Client: The target is the RNase RnlA/LsoA N-terminal domain-containing protein from Sporomusaceae, a bacterial toxin. The binder is an antibody Fv, with each chain numbered sequentially as shown.
Target sequence: MSREKMLNREIIVSTIKKFCTVNYQEFTVSNMIHKGGYRHRVEIEADGSHFYVDFHFRENGSTSIDISSGHHMDKKKQIKDAILGDPTCLLVDSKKKVISE
Starting antibody, heavy chain then light chain: VH: EVQLQESGPSLVKPSQTLSLTCSVTGDSINFHEYSWIRKFPGNKLEYMGYIDYRGSTYYHPSLKSRISITRDTSKNQHYLQLSSVTTEDTATYYCANGPPGYWGEGTLVTVSA VL: DIVLTQSPATLSVTPGDSVSLSCRASQSVYDNLHWYQQKSHESPRLLIKYASKRVSGIPSRFSGSGSGTDFTLSINSVETEDFGMYFCQQNLYDPETFGGGTKLEIK

Here is the predicted structure of the unmutated complex.
Amino acid sequence: MSREKMLNREIIVSTIKKFCTVNYQEFTVSNMIHKGGYRHRVEIEADGSHFYVDFHFRENGSTSIDISSGHHMDKKKQIKDAILGDPTCLLVDSKKKVISE
Amino acid sequence: EVQLQESGPSLVKPSQTLSLTCSVTGDSINFHEYSWIRKFPGNKLEYMGYIDYRGSTYYHPSLKSRISITRDTSKNQHYLQLSSVTTEDTATYYCANGPPGYWGEGTLVTVSA
Amino acid sequence: DIVLTQSPATLSVTPGDSVSLSCRASQSVYDNLHWYQQKSHESPRLLIKYASKRVSGIPSRFSGSGSGTDFTLSINSVETEDFGMYFCQQNLYDPETFGGGTKLEIK
């Protein structure tokens, strides 16, 4: 339970930090915060802007990603794309492909 | 520079509903999560719950049957309602962005017959 | 819920003394631990976020250290305006929780 979730969470935070390193001059990225309603959150301050990246990790392996509204709408899409494009952030889908023999 | 200000009645009778408003200036409530926290006599702080940028809420389990947090984005305000209050609900009530973040000045609410 | 235990409950010092305030979490909160000062009749003021990051405008005599379960707020050379309550707060797991506070008072 906790090991698989911790691995995914740490990888996601690392991916966000890599994105921020390329896209902002100054930034802070929090660890993954456990929110009520089964949400998880990364809180970001970047170049005078503040926003959340929120995750719902569903039992079926899908993940919803919501980003708080604000400035720089194009960067919000880019962060989402960076997370979704990193196969290690959303791991468990590869096990389904192996099973379909 | 986000600023928050709580408002509402300072005296509420037992069994009534406590209703407070948090007015936010300096940013849109659509951009942050906003929480209610209360401080009891004796300096104990209790996190009550939040409303986030999408309007989704979280309530502390001990309050879940009595608490409602709502918002009006056109007024840039969010609201606390706590039903069936008792004298145990006497506290200073704060709204905050986050936390960690900015807190309002707080408003003392006394529950007394 | 994550319990934050602050010690000591009261700390009596003379201005100029250096002090350390402890906050211990019942389980790891990594660096998601924040420190507040609250003076009488004021709202809480954020001093340190994420264990060690001093907020802009906070005097350099305030510093934070620790991670996981054990955290320390240090005040080097206490000034008269520093007397008041200090709280730690974690925001890693909902519900967010606060410590019981440490009262810093003049000896």
Structures and rankings alike come from computed interface predictions, not from measured binding. With the starting antibody as the template, the first candidate is heavy Y53R + light D94P. Heavy 53 sits in CDR-H2 and light 94 in CDR-L3. How does it do?

Consultant: It ranks far worse, so the template stays as it is. In the template, heavy Y53 lies against target Y52, D54, I67 and S68 and hydrogen-bonds to D54. Light D94 forms a salt bridge with target K35, pairs backbone to backbone with H34 and bonds to the backbone of G36. With both residues changed, the model finds no reliable placement. Proline has no charge to offer K35, which probably contributes, though the pair was not separated.

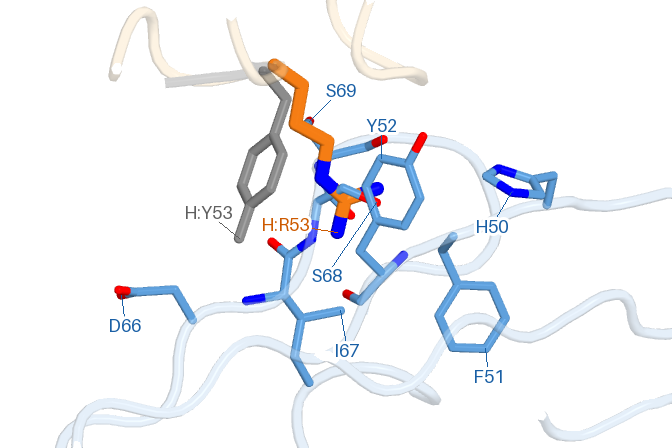
Heavy Y53R laid onto the earlier design's pose, with the old side chain gray, the new one orange and target H50, F51, Y52, D66, I67, S68 and S69 blue. Each close-up shows one of several predicted models, with close polar atoms joined by dashes; some don't hold up in repeat predictions, and the text doesn't count them.

Client: Next, heavy F31S + heavy H32D + light L92N. The first two are in CDR-H1 and the third is in CDR-L3. A large aromatic becomes a small polar residue, an imidazole becomes an acid, and a greasy side chain becomes an amide.

Consultant: This candidate is far inferior by the score, and the template is unchanged. Before the change, heavy F31 covers target S69 and G70, heavy H32 packs against and hydrogen-bonds to target H50, and light L92 pairs with target H34 through backbone atoms alone. Afterwards none of these contacts can be read with confidence. The contacts do not say which of the three substitutions matters.

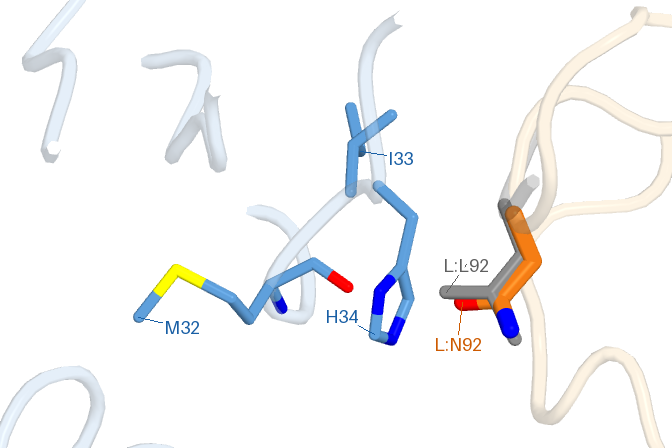
Light L92N laid onto the earlier design's pose, with target M32, I33 and H34.

Client: What about heavy Y50E in CDR-H2, together with light N91V and light E96S in CDR-L3?

Consultant: It is predicted to destabilize the complex severely, so nothing carries over. Heavy Y50 stacks its bulk on target K35 and R39 and hydrogen-bonds to R39. Light N91 has only slight contact with target I33 and E43, and light E96 only slight contact with K35. The new interface is too uncertain to interpret. Charge alone would favor glutamate beside K35 and R39, so the loss of tyrosine's broad aromatic surface is a likelier factor, with the light-chain changes still in play.

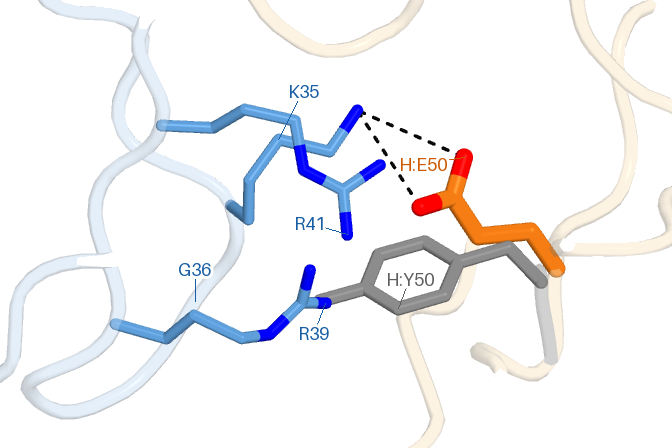
Heavy Y50E, with target K35, G36, R39 and R41.

Client: Then heavy Y58Q in CDR-H2 + light L92E in CDR-L3. One gives up an aromatic ring, the other gains a negative charge.

Consultant: Far worse again, and the template holds. Heavy Y58 rests on target G36, a residue with no side chain of its own, where a flat ring can cover exposed backbone. Light L92 contributes its backbone pairing with target H34. Neither contact is recovered in a dependable model. Glutamine covers less surface than tyrosine, which may be part of the reason, but light L92E could equally be responsible.

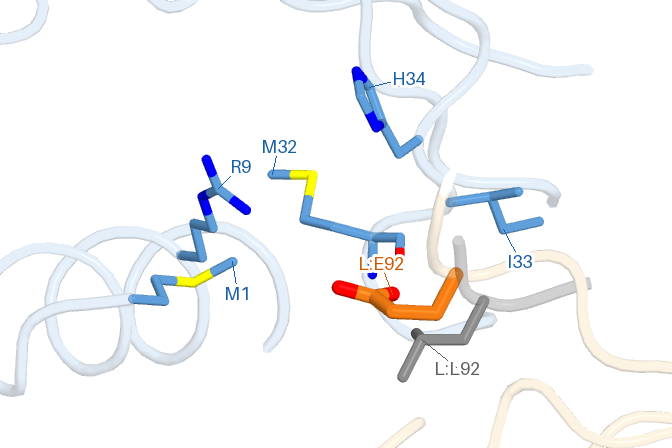
Light L92E, with target M1, R9, M32, I33 and H34.

Client: The next candidate stays within CDR-L3: light N91P + Y93P + D94W.

Consultant: By the score it is far inferior to the template, which remains in place. In that template, light N91 only grazes target I33 and E43, light Y93 packs on target H34, and light D94 holds K35 by charge while also engaging H34 and G36. With two prolines and a tryptophan installed, the predicted placement of the loop cannot be trusted. Tryptophan is bulky but neutral, so the attraction to K35 is presumably gone. The prolines, which stiffen a chain, could also contribute.

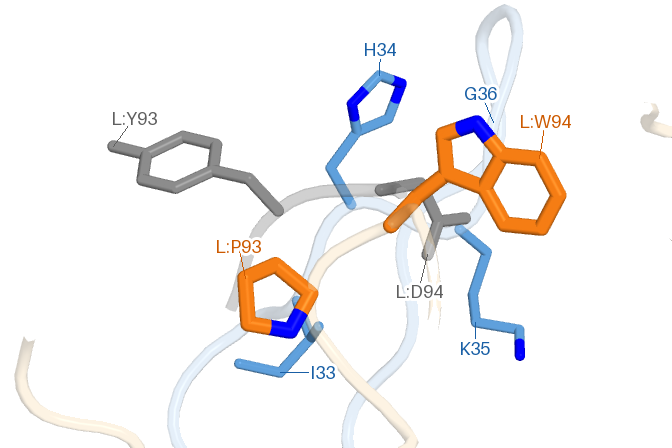
Light D94W and Y93P, with target I33, H34, K35 and G36.

Client: Now heavy N30R in CDR-H1, with light Y93F + D94Y in CDR-L3. Phenylalanine differs from tyrosine only by a missing hydroxyl.

Consultant: This one also ranks far worse and is set aside. Heavy N30 starts with only a glancing contact to target S69, and light Y93 packs on target H34, something a phenylalanine ring could in principle still do. The template's light D94 has far more at stake: the salt bridge with target K35 and the bonds to H34 and G36. No dependable interface is predicted for the variant. Losing the acid beside K35 is the most plausible cause, though not an isolated one.

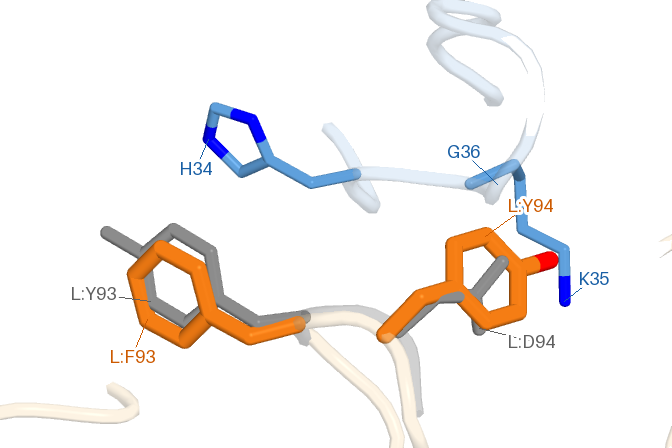
Light D94Y and Y93F laid onto the earlier design's pose, with target H34, K35 and G36.

Client: How does heavy E33T in CDR-H1 + light N91D + light D94G in CDR-L3 compare?

Consultant: The complex is predicted to be strongly destabilized, and the template stays. Heavy E33 forms salt bridges with target K35 and R41, packs on target Y52 and reaches Y52 through its backbone as well. Light D94 is the other acid at K35. The variant's contacts cannot be assigned. Two acids that face target lysine and arginine disappear together, which probably weighs heavily. Light N91D meanwhile adds a negative charge near target E43, so it may not be harmless.

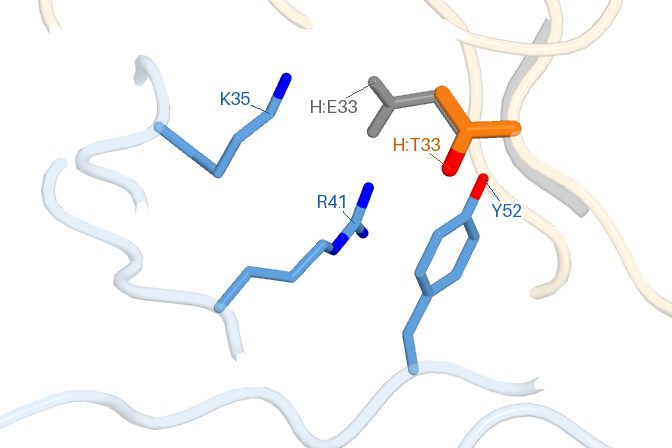
Heavy E33T laid onto the earlier design's pose, with target K35, R41 and Y52.

Client: Consider heavy F31L in CDR-H1, light N32H in CDR-L1 and light N91F in CDR-L3.

Consultant: Far worse by the score, so no substitution is kept. Heavy F31 covers target S69 and G70. Light N32 lightly meets target N31 and I33, and light N91 does the same with I33 and E43. Once all three change, the modelled arrangement loses its certainty. These are modest contacts for so large a drop, and they do not explain it.

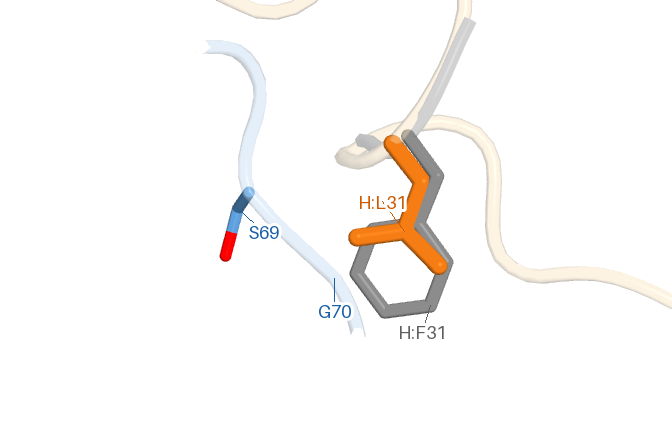
Heavy F31L laid onto the earlier design's pose, with target S69 and G70.

Client: Two charge changes follow on the heavy chain: E33K in CDR-H1 + R54I in CDR-H2.

Consultant: The candidate ranks far below the template, which is retained. Heavy E33 bridges target K35 and R41, while heavy R54 forms a salt bridge with target D66. The substitutions turn the first residue positive and the second neutral, and no convincing pose emerges. Lysine facing lysine and arginine should repel, so heavy E33K is a reasonable suspect. The lost partner for D66 cannot be excluded.

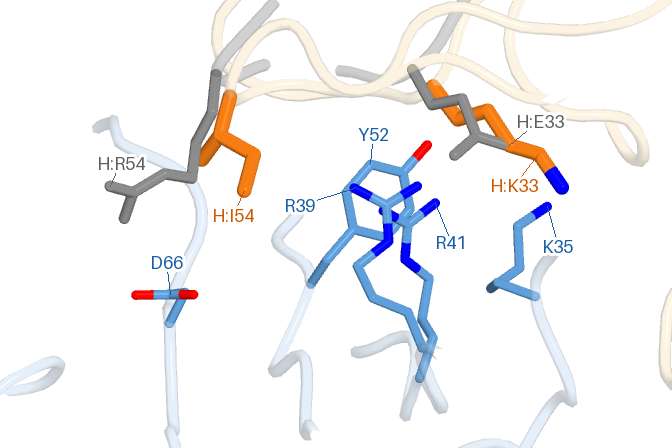
Heavy R54I and E33K laid onto the earlier design's pose, with target K35, R39, R41, Y52 and D66.

Client: Next is heavy F31S in CDR-H1 + heavy P99R in CDR-H3 + light Y93E in CDR-L3.

Consultant: It ranks better and becomes the template, so heavy S31, heavy R99 and light E93 carry forward. Heavy P99 had no steady target contact; R99 now forms a salt bridge with target E43 and packs on H50. Serine at heavy 31 keeps only light contact with target S68 and G70, and light E93 still packs on target H34. Heavy H32 loses its earlier hydrogen bond and packing at H50. The new attraction between arginine and E43 is the likeliest gain, but the three substitutions arrive together.

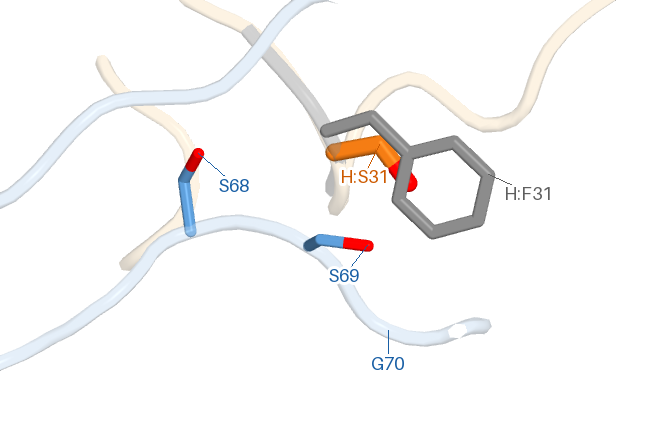
Heavy F31S, with target S68, S69 and G70.

Client: On that new template, try heavy N30S + heavy E33W in CDR-H1 with light Y30L in CDR-L1.

Consultant: It is far inferior to the template, which does not change. Heavy N30 has no lasting target contact here, and light Y30 packs on target M6 and N31. Heavy E33 still holds target K35 and R41 by charge. The variant offers no pose firm enough to interpret. Tryptophan brings size but no negative charge for those two basic residues, a probable reason for the drop, while light Y30L remains a possible contributor.

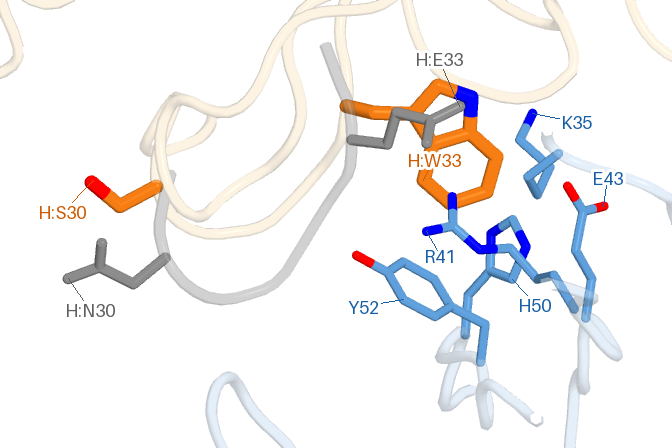
Heavy E33W and N30S, with target K35, R41, E43, H50 and Y52.

Client: Then heavy H32D in CDR-H1 + heavy P100R in CDR-H3 + light L92N in CDR-L3. Two of these substitutions, heavy H32D and light L92N, have been seen before, alongside heavy F31S.

Consultant: Here the complex is predicted to be stabilized, and heavy D32, heavy R100 and light N92 join the template. Heavy H32 had bonded to the backbone of target H50; D32 instead hydrogen-bonds to and packs on target Y52. Heavy R100 packs on H50 as proline did, light N92 keeps the backbone pairing with H34, and light N32 now packs on target I33. The Y52 contact may help. Since heavy H32D and light L92N ranked far worse in the original setting, their effect appears to depend on the surrounding residues.

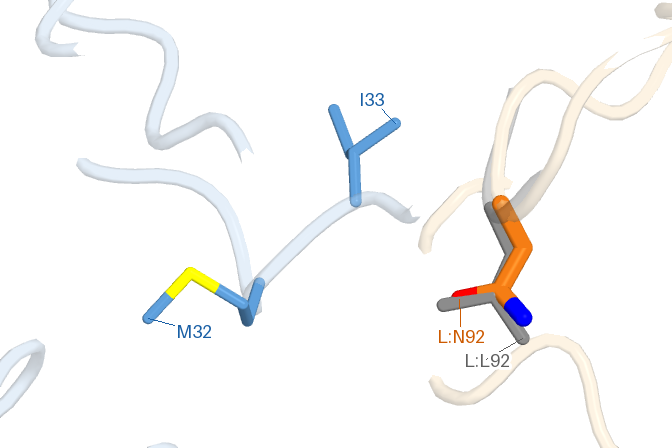
Light L92N, with target M32 and I33.

Client: From there, heavy S31G in CDR-H1, heavy Y53L in CDR-H2 and light N92M in CDR-L3.

Consultant: It ranks worse, though the interface can still be modelled, and the template stands. Heavy G31 gains backbone bonding with target S69, and light M92 preserves the backbone pairing with H34. Heavy L53, however, packs only on target Y52, giving up D54, I67 and S68. Packing by heavy D32 on Y52 and by light N32 on I33 also goes. Leucine has no hydroxyl with which to keep tyrosine's hydrogen bond to D54, which probably costs something.

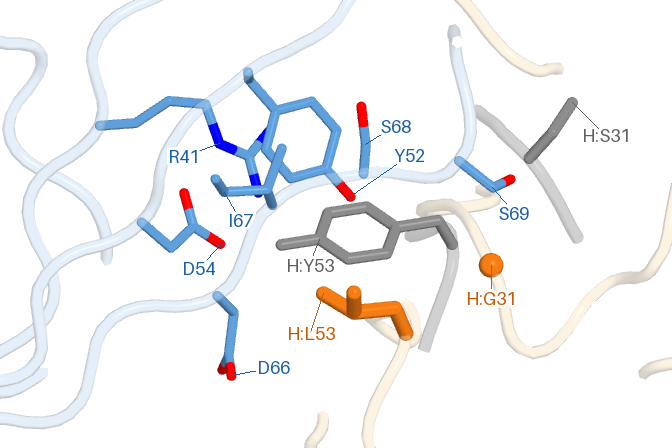
Heavy Y53L and S31G, with target R41, Y52, D54, D66, I67, S68 and S69.

Client: What of heavy E33L in CDR-H1, light D31H in CDR-L1 and light Y50R in CDR-L2?

Consultant: Far worse, with the template kept. Before the change, heavy E33 pairs with target K35 and R41, light D31 hydrogen-bonds to target N31, and light Y50 packs on target T28 and S30 while bonding to E43. None of this survives in a trustworthy form. Leucine cannot answer the two positive charges, which is the simplest partial explanation. Arginine at light 50 might have been expected to attract E43, so charge does not account for any loss there.

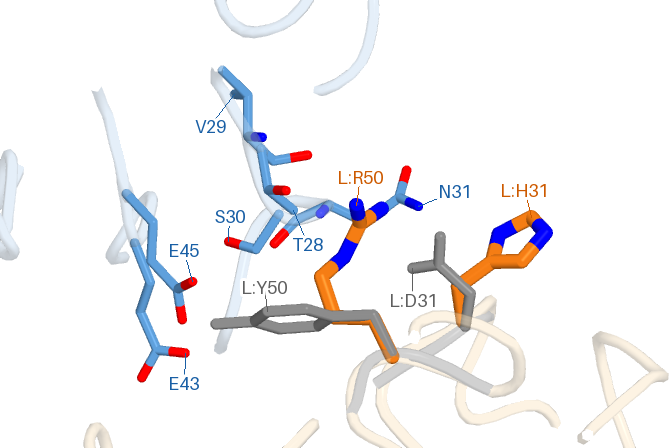
Light Y50R and D31H laid onto the earlier design's pose, with target T28, V29, S30, N31, E43 and E45.

Client: The following candidate is heavy R100Y in CDR-H3 + light N91V + light N92K in CDR-L3.

Consultant: This is predicted to destabilize the complex severely, and no change is adopted. In this template heavy R100 packs on target H50, light N91 hydrogen-bonds to target E43, and light N92 pairs with H34 through its backbone. The variant's interface is left unresolved. Valine has no polar side-chain group to offer E43, a likely handicap, but the other two substitutions could share the blame.

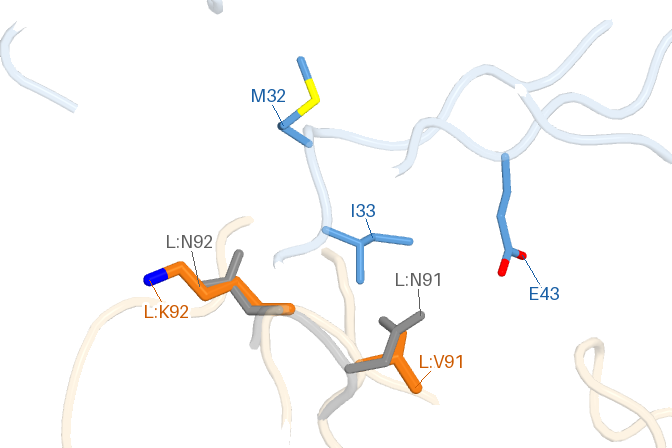
Light N92K and N91V, with target M32, I33 and E43.

Client: Now heavy Y50D in CDR-H2, heavy R100H in CDR-H3 and light E93L in CDR-L3.

Consultant: The candidate is inferior by the score, and the template remains. Heavy D50 makes a salt bridge with target K35, but tyrosine's packing there and its hydrogen bond to R39 are gone. Heavy H100 no longer holds H50, although heavy D32 now packs on that residue. Light L93 packs on H34 more firmly than glutamate did, while light N32 leaves I33. Aspartate is much smaller than tyrosine, so the new charge pair may not repay the lost surface.

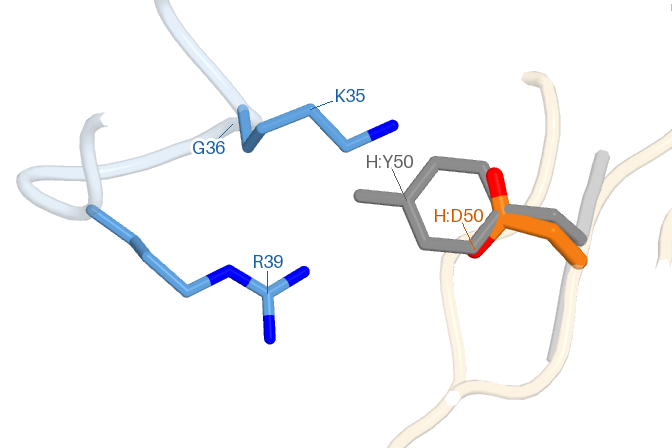
Heavy Y50D, with target K35, G36 and R39.

Client: Try heavy R54T in CDR-H2, heavy R100A in CDR-H3 and light N92T in CDR-L3.

Consultant: It ranks level with the template, so the existing residues stay. Heavy T54 gives up the salt bridge with target D66, and heavy A100 gives up its packing on H50. Light T92 keeps the backbone pairing with H34, but light D31 and N32 lose their contacts with target N31 and I33. For all that, the score hardly moves. Heavy R54 also sat near target R39, a like charge, so removing it may bring some relief along with the loss.

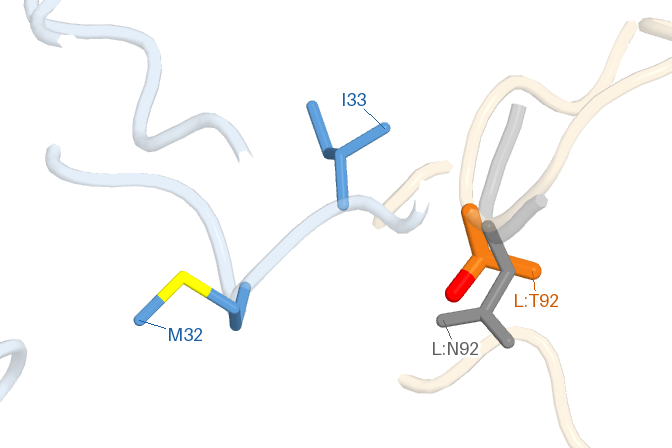
Light N92T, with target M32 and I33.

Client: And light D31T in CDR-L1 + light V55E in CDR-L2?

Consultant: It ranks better, and both substitutions enter the template. Light T31 hydrogen-bonds to target N31 through its backbone as well as its side chain, where D31 used only the side chain. Light 55 has no steady target contact before or after. On the heavy chain, D27 now bonds to target H71, and S31 pairs with the backbone of G70 and packs on H71; D32 loses its packing on Y52, and Y53 its packing on D54 and I67. The added bond at N31 may help, but the contacts do not explain the whole gain or any role for E55.

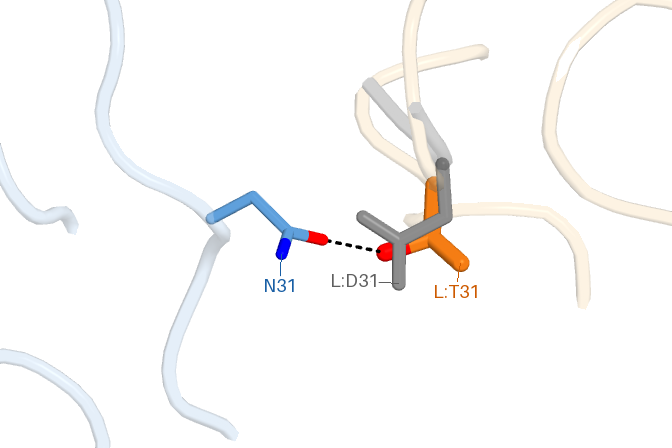
Light D31T, with target N31.

Client: Which design is the overall best, and how does it differ from the starting antibody?

Consultant: It is the current template, which ranks far better than the start. It carries heavy F31S + H32D + P99R + P100R and light D31T + V55E + L92N + Y93E.
Best design, heavy chain then light chain: VH: EVQLQESGPSLVKPSQTLSLTCSVTGDSINSDEYSWIRKFPGNKLEYMGYIDYRGSTYYHPSLKSRISITRDTSKNQHYLQLSSVTTEDTATYYCANGRRGYWGEGTLVTVSA VL: DIVLTQSPATLSVTPGDSVSLSCRASQSVYTNLHWYQQKSHESPRLLIKYASKRESGIPSRFSGSGSGTDFTLSINSVETEDFGMYFCQQNNEDPETFGGGTKLEIK

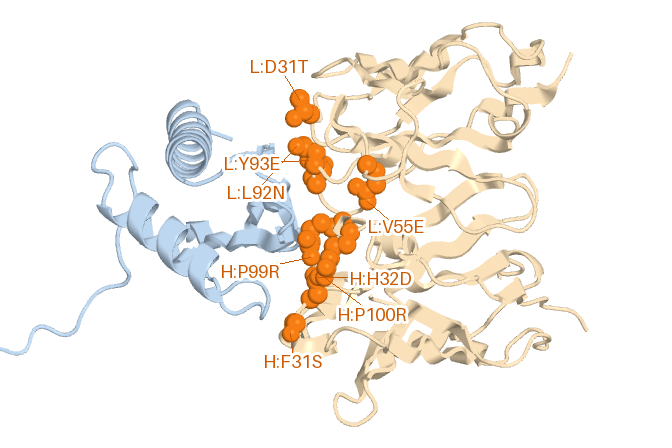
The whole final complex, with the target pale blue, the binder pale orange and the side chains that differ from the start as orange spheres.

Client: What does this target want from a binder?

Consultant: Above all, the predictions favor acids facing its basic patch. Heavy E33 meets target K35 and R41, and light D94 meets K35; every replacement tried at either position ranks far worse, though always with companions. Heavy D52, never varied, makes a similar salt bridge with R39.

Around those charges, tyrosines are favored. Heavy Y50 serves K35 and R39, heavy Y53 serves Y52, S68, S69, D54 and D66, and heavy Y58 covers G36. Every candidate that changes one of them ranks lower, even where an acid at heavy 50 should suit the charges. Light Y50, which reaches T28, S30 and E43, also looks worth keeping.

At E43, light N91 supplies a polar side chain, and none of its replacements is favored. Heavy R99 brings a positive charge nearby, though in the final model it packs on E43 and Y52 without a clear salt bridge. Light K49, also untested, pairs with E45.

Other positions are more permissive or depend on their neighbors. Light 92 works mainly through its backbone: asparagine and threonine are tolerated in the later template, while the candidates with charged glutamate or lysine rank far worse. Heavy 54 and 100 can lose their arginines together at little predicted cost. Serine at heavy 31 and aspartate at heavy 32 appear in both favored and unfavored candidates, so they should be judged in context. Threonine at light 31 suits N31 in the one favorable combination tried.

What the predictions advise against is removing or reversing the acids near K35 and R41, trading the heavy-chain tyrosines for smaller or charged residues, and assuming that a substitution will behave the same way in a different template.